# Mutating a minibinder against the Spx-like protein of Lactococcus

Target sequence: MIKVYHGTVGENSYKQTIAWLEKYKLEFESISKNELSEDIIKHILSLSDGGFDEIIVSAKKSMKPYKAARNYFHVKQLTTSDMIRFILNHTEFLRAPIIFDDKKVLVGYHKDDIRVFLPRIKV

Starting binder sequence: SEQQELFREAFNLIKDSWMELSPYIEEADDLSEKLVVKLMDIAFAYIRAGGGEGDPEIDAEYERQLRELKEEIRKEFKELEEKYKRENQ

Computed backbone of the complex, before any changes:
């Protein structure tokens, strides 16, 4: 079952994701910030090549406060558990949308990358 | 939750104050970094104390610290702006 995290940010990318999934008639379930759990974040991380760097909001150019927050995560020796609990308590730092199933994760809408969710075609 | 709103408000206050002053006050960068570190220290202390599990005393102390930090943020950026005005007027 494909799941799509519907965050408080990234509304346009969320709508693009939903439209794409509906266009290809793929079954999916949207989940809100109140439905996030430690197990869900652990699962997303287990599938993410970039780990926390991939799922935490990116520093924007000339946005020193966001850059400072990302630097804090790197220089402080935070446990995975502390980071997950922080994200669950302050979801504004979690990127959105996040598309995932049992085997795959995609952070944000990317028209080519989302195609990994299409069923395999066997010849 | 009220804790999530207070944290967001504190972070946004730092961001908005930095955005206003950083084009012409060089020290705004360092001040914003200092205040973000304080905010994050408070947030992780809350997490390590068992925050988010419904303990009203832990929640109340976190809220108190966040409100106190919001006042510090306002004060620090106001003092920085006043210093700049004295030195350039």
């Amino acid at each position: 079952m494909i799941k799509v995290y519907h965050g408080t940010v990234g509304e346009n990318s969320y709508k693009q994701t939903i439209a794409w999934l509906e266009k290809y008639k793929l079954e999916f379930e949207s989940i809100s910030k109140n439905e996030l759990s430690e197990d869900i974040i652990k699962h997303i991380l287990s599938l993410s090549d970039g780990g926390f760097d991939e799922i935490i909001v990116s520093a924007k150019k000339s946005m020193k406060p966001y850059k400072a927050a990302r630097n804090y995560f790197h220089v402080k020796q935070l446990t995975t558990s502390d980071m997950i609990r922080f994200i669950l308590n302050h979801t504004e730092f979690l990127r959105a949308p996040i598309i995932f199933d049992d085997k795959k994760v995609l952070v944000g809408y990317h028209k080519d990358d989302i195609r990994v969710f299409l069923p395999r075609i066997k010849v | 939750s009220e804790q999530q709103e207070l944290f967001r408000e504190a972070f946004n206050l730092i961001k908005d104050s930095w955005m206003e002053l950083s084009p012409y006050i060089e020290e705004a960068d360092d001040l914003s970094e200092k205040l973000v570190v304080k905010l994050m220290d408070i947030a992780f202390a809350y997490i390590r104390a068992g925050g988010g599990e419904g303990d009203p005393e832990i929640d109340a102390e976190y809220e108190r610290q966040l409100r106190e930090l919001k006042e510090e943020i306002r004060k620090e950026f106001k003092e920085l702006e006043e210093k700049y005005k004295r030195e350039n007027q």

All structures and binding effects described here are model predictions, and experiments might show something different.

## Asp16 to Glu, Glu20 to Lys and Lys83 to Glu

Together, these binder mutations give a predicted gain over the starting design. None of the three positions has a steady target contact before or after. Elsewhere, binder Ile47 trades packing against target Asn89 for Asp82, and binder Tyr62 loses its hydrogen bond to target His90, but these shifts do not explain the gain. The variant becomes the reference, the best design so far, on which new mutations are made and judged.

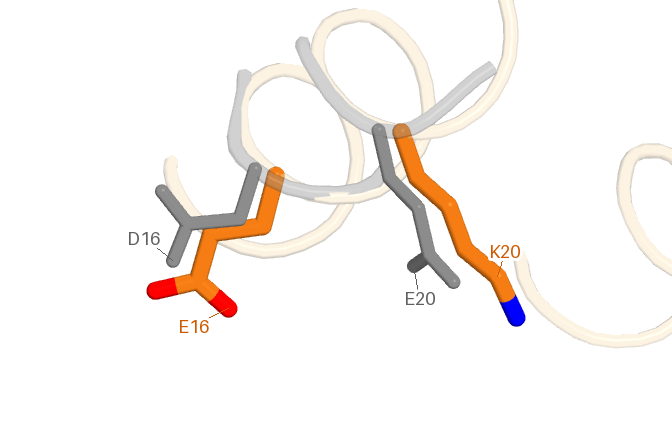
Asp16 to Glu and Glu20 to Lys, with old side chains gray and new ones orange; target residues, blue in close-ups, are too distant to appear. These views use one predicted model apiece and draw its polar contacts as dashes; the text follows the consensus of the predictions, so the two can differ.

## Ala43 to Glu

Predicted binding is stronger with glutamate at position 43, in the binder's second helix. Alanine touches only target Phe86. Glutamate keeps that contact and reaches target His90, both packing against it and forming a hydrogen bond, while binder Met40 picks up target Phe93. Glutamate probably suits this site because its methylene groups can lie against aromatic rings while its carboxylate meets a polar partner. This variant becomes the reference.

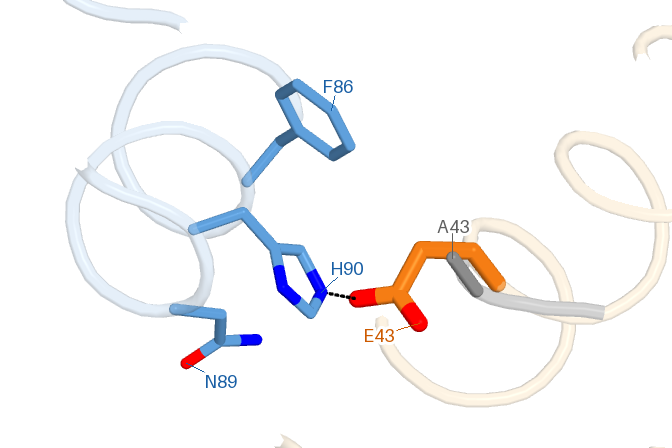
Ala43 to Glu, beside target Phe86, Asn89 and His90.

## Phe44 to Met

Methionine at position 44 brings a predicted loss. From the second helix, the phenylalanine ring contacts target Tyr72, Phe73, Leu78, Asp82, Met83 and Phe86. Methionine retains only Tyr72, Leu78 and Phe86, and binder Met40 loses target Phe93. A slender, flexible chain apparently covers this largely nonpolar patch less well than a broad ring. Phe44 stays.

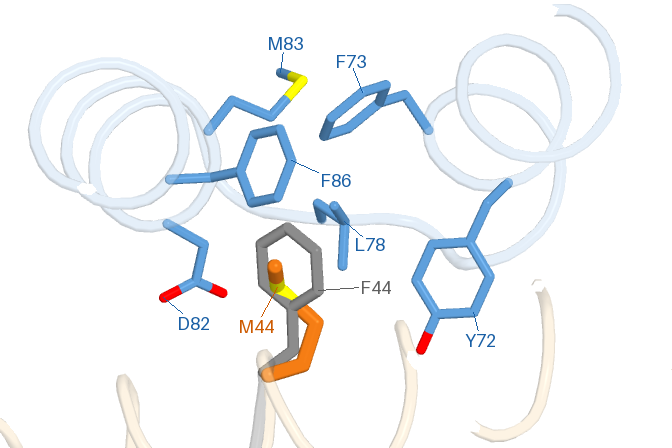
Phe44 to Met, among target Tyr72, Phe73, Leu78, Asp82, Met83 and Phe86.

## Trp18 to Phe, Val37 to Ala and Glu43 to Ala

This variant has weaker predicted binding and is set aside. In the first helix, Trp18 spans target Ser62, Met63, Lys64 and Pro65, whereas phenylalanine reaches only Lys64 and Pro65. Ala37 scarcely meets target Tyr72, on which valine rests. Ala43 gives up target His90 and only grazes Phe86. Binder Lys15 adds contacts with target Pro65 and Tyr66, evidently without compensating. Undoing the favorable Glu43 mutation probably contributes, but the cost of the other two is unresolved.

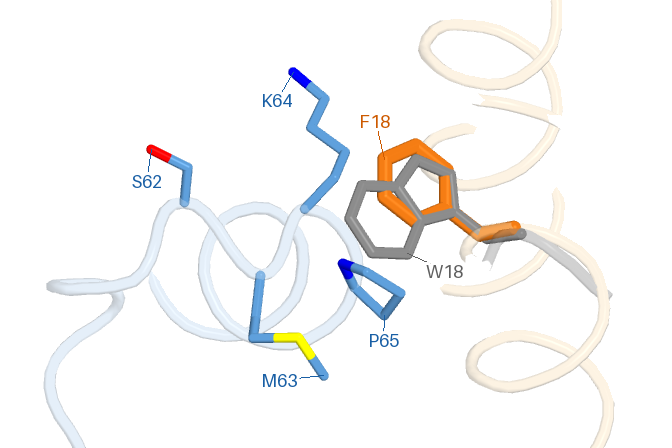
Trp18 to Phe, with target Ser62, Met63, Lys64 and Pro65.

## Glu43 to Ser

A predicted loss follows when serine replaces Glu43. Serine still hydrogen-bonds to target His90 but no longer packs against it or Phe86. Binder Met40 and Phe44 also lose target Phe93 and Met83, respectively. The hydrogen bond alone therefore seems insufficient, and the reference keeps the longer glutamate.

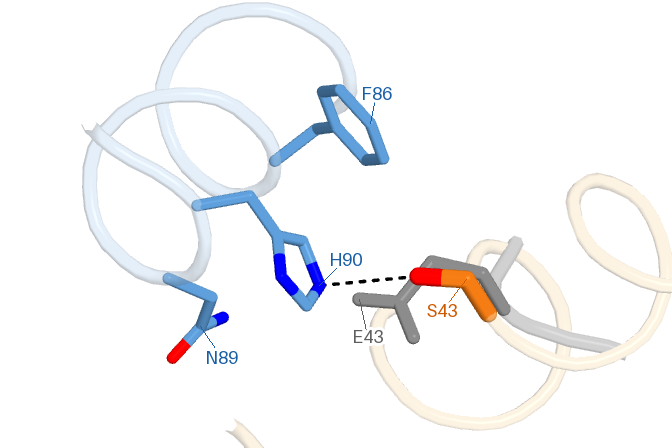
Glu43 to Ser, near target Phe86, Asn89 and His90.

## Phe44 to Asp

Aspartate at position 44 causes a large predicted loss and is rejected. The ring's packing disappears, and a negative charge now sits close to target Asp82. Binder Gln4 also stops packing against target Asn89, and binder Met40 against target Phe93. Charge repulsion, along with the cost of placing a carboxylate among nonpolar groups, plausibly explains why aspartate fares worse than methionine.

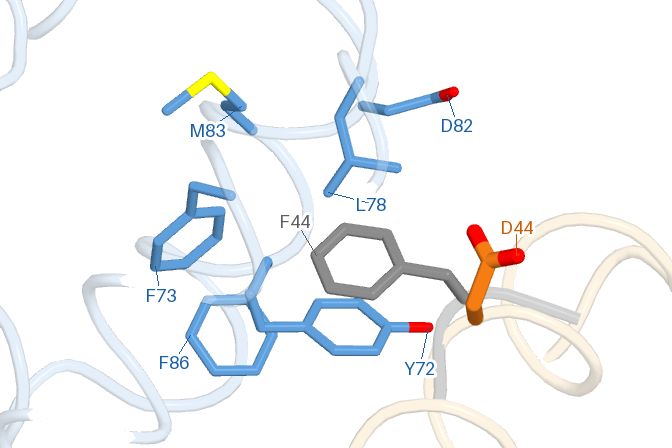
Phe44 to Asp, among target Tyr72, Phe73, Leu78, Asp82, Met83 and Phe86.

## Lys15 to Gly

Predicted binding is essentially unchanged with glycine at position 15, in the first helix. Lysine lies against Met63 in a target loop, whereas glycine only brushes target Pro65. Since the whole side chain can go, its contact appears to contribute little. The reference retains Lys15.

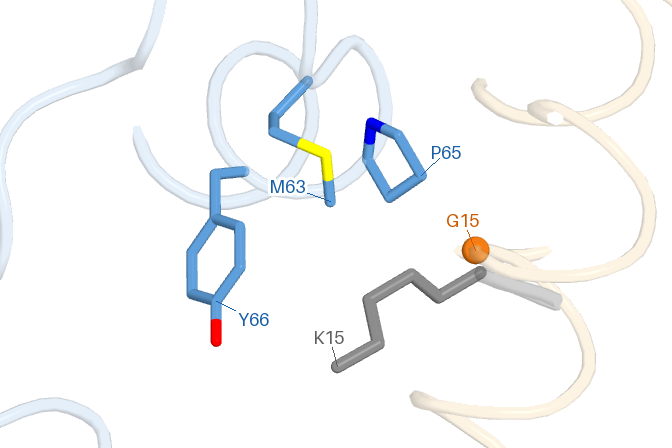
Lys15 to Gly, with target Met63, Pro65 and Tyr66.

## Gln3 to Glu, Met19 to Lys and Glu71 to Lys

These mutations yield neither a predicted gain nor a loss, and are not adopted. Binder positions 3 and 19 in the first helix and 71 in the third make no lasting target contact in either form, which may explain their tolerance of altered charge. Binder Lys15 gains packing with target Pro65 and Tyr66 and a hydrogen bond to the latter, without evident benefit.

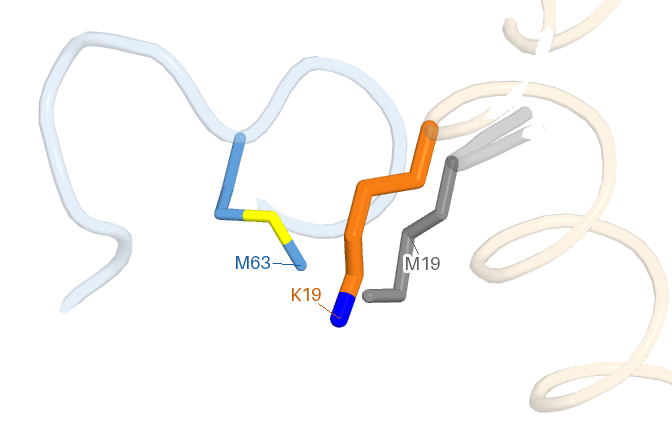
Met19 to Lys, with target Met63.

## Lys15 to Ile, Asp29 to Glu and Val36 to Phe

Predicted binding is much weaker for this combination, so the reference stands. Ile15 keeps target Met63 and adds Pro65, and Glu29 forms a salt bridge with target Lys64 where aspartate merely packs. In the second helix, however, Val36 fits against target Pro65, Ala68 and Ala69, and phenylalanine loses the proline. Binder Gln4, Phe7 and Ile14 shed packing contacts too. A bulky ring at this close approach may displace the first helix, although the mutations cannot be judged separately.

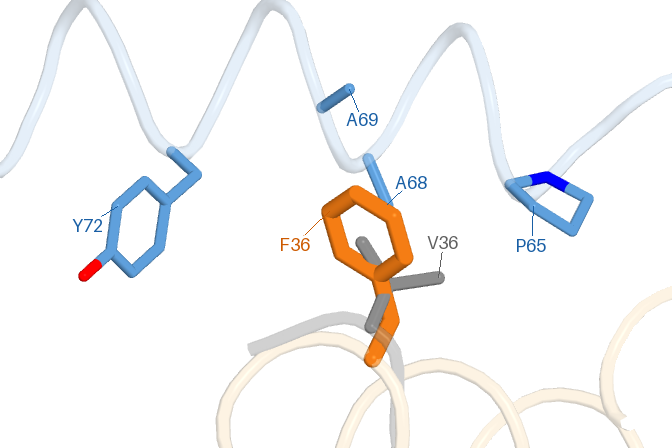
Val36 to Phe, facing target Pro65, Ala68, Ala69 and Tyr72.

## Gln4 to Asn, Val36 to Phe and Asp41 to Tyr

The result is a large predicted loss, and the variant is dropped. Asn4 preserves glutamine's hydrogen bond to the backbone of target Asn89, and Phe36 exchanges target Ala68 for Tyr66. Asp41, in the second helix, hydrogen-bonds to target Tyr72 and forms a salt bridge with Lys76; tyrosine does neither and only skims target Phe73. Binder Phe7 loses target Phe93, while binder Phe11 and Ile14 lose target Pro65. Both crowding at position 36 and the missing polar contacts at 41 are plausible causes.

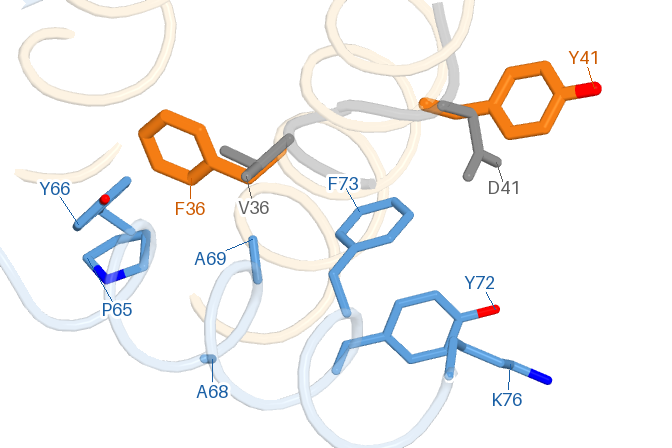
Val36 to Phe and Asp41 to Tyr, with target residues including Pro65, Ala69, Tyr72 and Lys76.

## Gln4 to Lys, Val37 to Trp and Glu43 to Leu

Predicted binding weakens with these mutations, and none is kept. Trp37 extends beyond valine's contact with target Tyr72 to Ala68, Asn71 and Val75, and hydrogen-bonds to the Ala68 backbone. Lys4 and Leu43 still pack against the target, but their positions lose hydrogen bonds to its Asn89 backbone and His90, respectively. Extra contact in one place apparently need not offset losses in others.

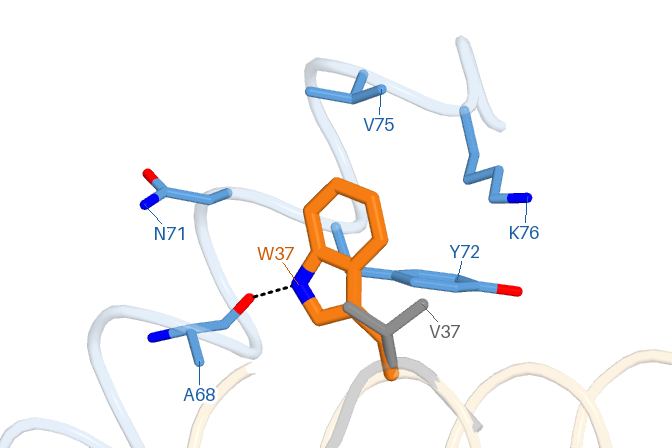
Val37 to Trp, beside target Ala68, Asn71, Tyr72, Val75 and Lys76.

## Glu33 to Gln

Replacing Glu33 with glutamine leaves predicted binding about level. Both side chains reach from the second helix to rest on target Ala68, suggesting that this contact does not depend on charge. The reference keeps glutamate.

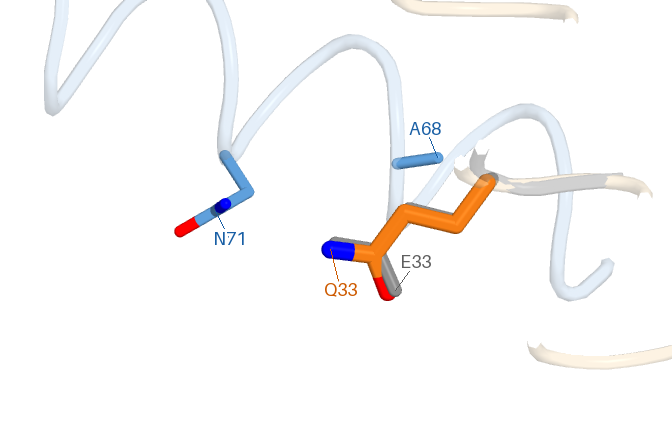
Glu33 to Gln, near target Ala68 and Asn71.

## Ile47 to Asn

Asparagine at position 47 produces a predicted loss. Isoleucine, late in the second helix, packs against target Arg85 and Phe86. Asparagine keeps Arg85 and adds a backbone hydrogen bond with it, but leaves Phe86. Binder Met40 and Phe44 also lose some packing. A branched hydrocarbon is probably a better neighbor for the target's ring than a polar amide, and Ile47 remains.

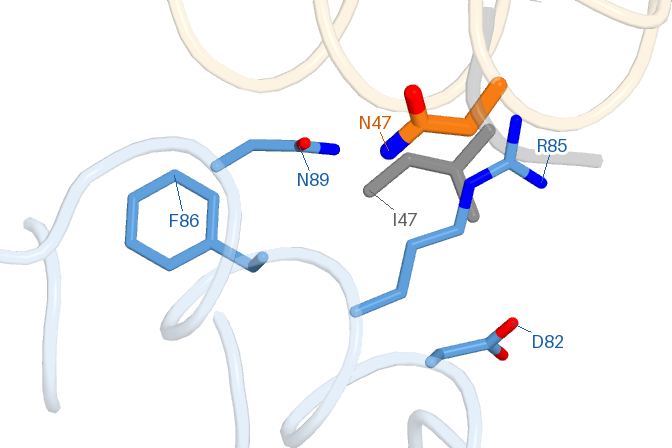
Ile47 to Asn, with target Asp82, Arg85, Phe86 and Asn89.

## Ser17 to Glu, Met19 to Glu and Val37 to Leu

Here predicted binding is weaker, and the reference holds. Binder positions 17 and 19 have no steady target contact before or after, and Leu37 meets target Tyr72 as valine does. Binder Arg48 gains a hydrogen bond to the backbone of target Gln77, but binder Asp41 loses its backbone hydrogen bond with target Tyr72, and packing by binder Met40 and Phe44 thins. The second helix may sit differently, but the contacts single out no mutation.

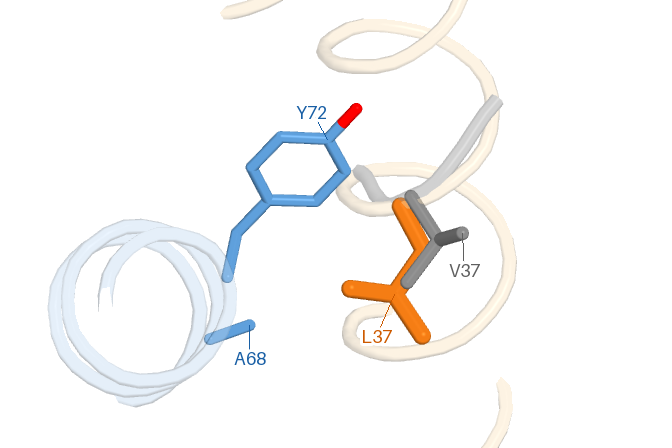
Val37 to Leu, beside target Ala68 and Tyr72.

## Lys15 to Arg

Arginine at position 15 makes no appreciable difference to predicted binding. It preserves the positive charge and the contact with target Met63, although binder Asp41 loses its backbone hydrogen bond with target Tyr72. Like glycine, it points to a tolerant position. Lysine is retained.

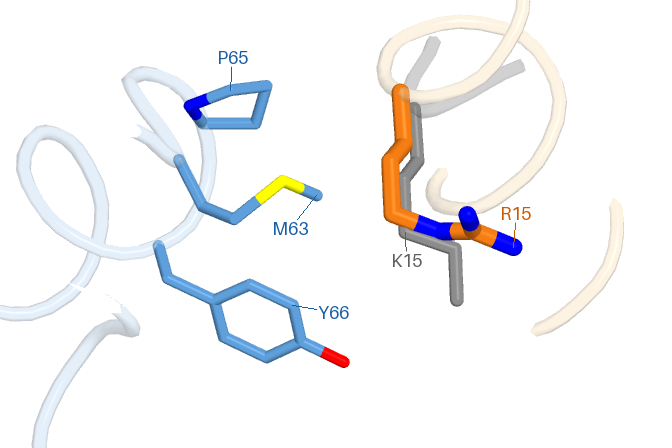
Lys15 to Arg, with target Met63, Pro65 and Tyr66.

## Phe11 to Tyr, Phe44 to Leu and Arg48 to Phe

This variant shows a large predicted loss and is discarded. It cannot be placed reliably on the target, so its contacts are unknown. In the reference, Phe11 lies against target Pro65, Tyr66 and Phe93, Phe44 covers the nonpolar patch, and Arg48 forms a salt bridge with target Asp82. Adding a hydroxyl, removing a ring and removing a charge could each contribute.

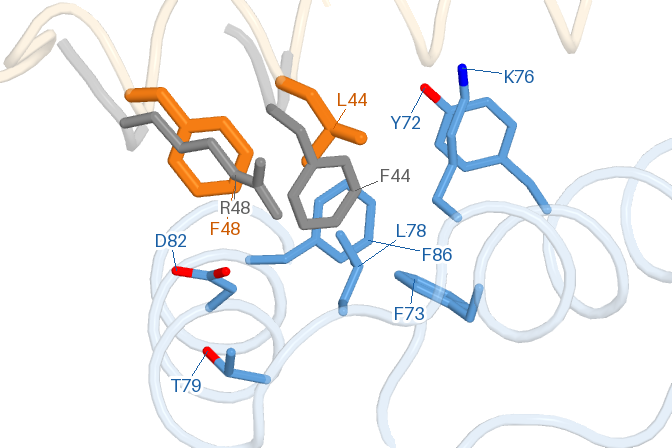
Phe44 to Leu and Arg48 to Phe, with target residues including Tyr72, Leu78, Asp82 and Phe86.

## Met19 to Leu, Val36 to Leu and Met40 to Val

Predicted binding becomes far weaker, and these mutations are not carried forward. Position 19 still lacks a steady contact, and Leu36 keeps valine's partners. Met40, however, reaches from the second helix to target Ala69, Tyr72, Phe73, Phe86 and Phe93, whereas valine reaches only Tyr72. Binder Asp41 also loses its salt bridge with target Lys76. The shorter side chain at position 40 is a likely cause, though added bulk at 36 may also matter.

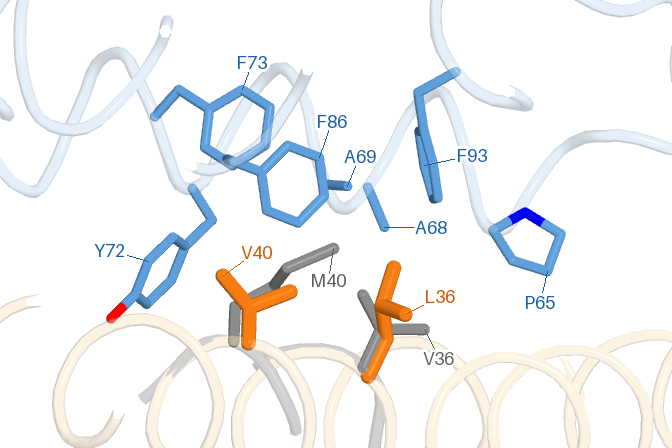
Met40 to Val and Val36 to Leu, with target residues including Pro65, Ala69, Tyr72, Phe86 and Phe93.

## Val36 to Phe, Asp41 to Ile and Ile47 to Tyr

A large predicted loss leaves the reference in place. No dependable bound arrangement emerges, so only the old contacts can guide an explanation. Isoleucine cannot reproduce the salt bridge from binder Asp41 to target Lys76, and the new rings may fit poorly where Val36 meets target Ala68 and Ala69 and where Ile47 meets target Arg85 and Phe86.

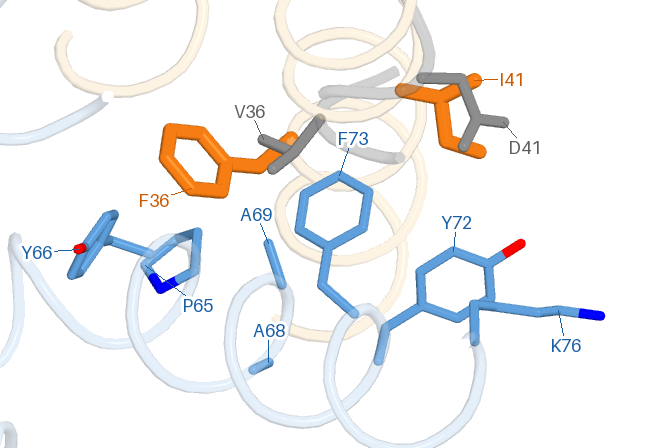
Val36 to Phe and Asp41 to Ile, with target residues including Pro65, Ala68, Ala69, Tyr72 and Lys76.

## The final design

The best design carries Asp16 to Glu, Glu20 to Lys, Ala43 to Glu and Lys83 to Glu. Its predicted binding is much stronger than that of the starting design, and its interface is modelled with confidence.

Final binder sequence: SEQQELFREAFNLIKESWMKLSPYIEEADDLSEKLVVKLMDIEFAYIRAGGGEGDPEIDAEYERQLRELKEEIRKEFKELEEEYKRENQ

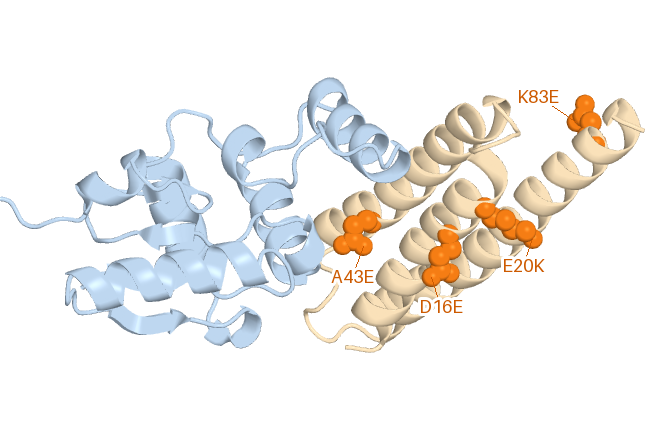
The final complex, with the target pale blue, the binder pale orange and side chains that differ from the start as orange spheres.

## What this target wants from a binder

The predictions favor a nonpolar center on the binder's second helix, facing target Tyr72, Phe73 and Phe86. Single mutations support an aromatic ring at position 44 and a hydrophobic side chain at 47. Combined mutations suggest, less directly, a long methionine at 40 and a compact valine at 36. On the first helix, Phe7 and Phe11 meet target Phe93, while Ile14 and Trp18 cover target Pro65, though none is tested alone.

Around this center, the predictions favor glutamate at binder position 43, which combines packing with a hydrogen bond to target His90. The best design also pairs binder Asp41 with target Tyr72 and Lys76, binder Arg48 with target Asp82, and binder Gln4 with the backbone of target Asn89. Binder positions 15 and 33 tolerate the single mutations tried.

The predictions argue most clearly against a negative charge at binder position 44, and also against methionine there, a short side chain at 43 and asparagine at 47. Every variant that enlarges Val36 or replaces Asp41 shows a large predicted loss, although always in company with other mutations.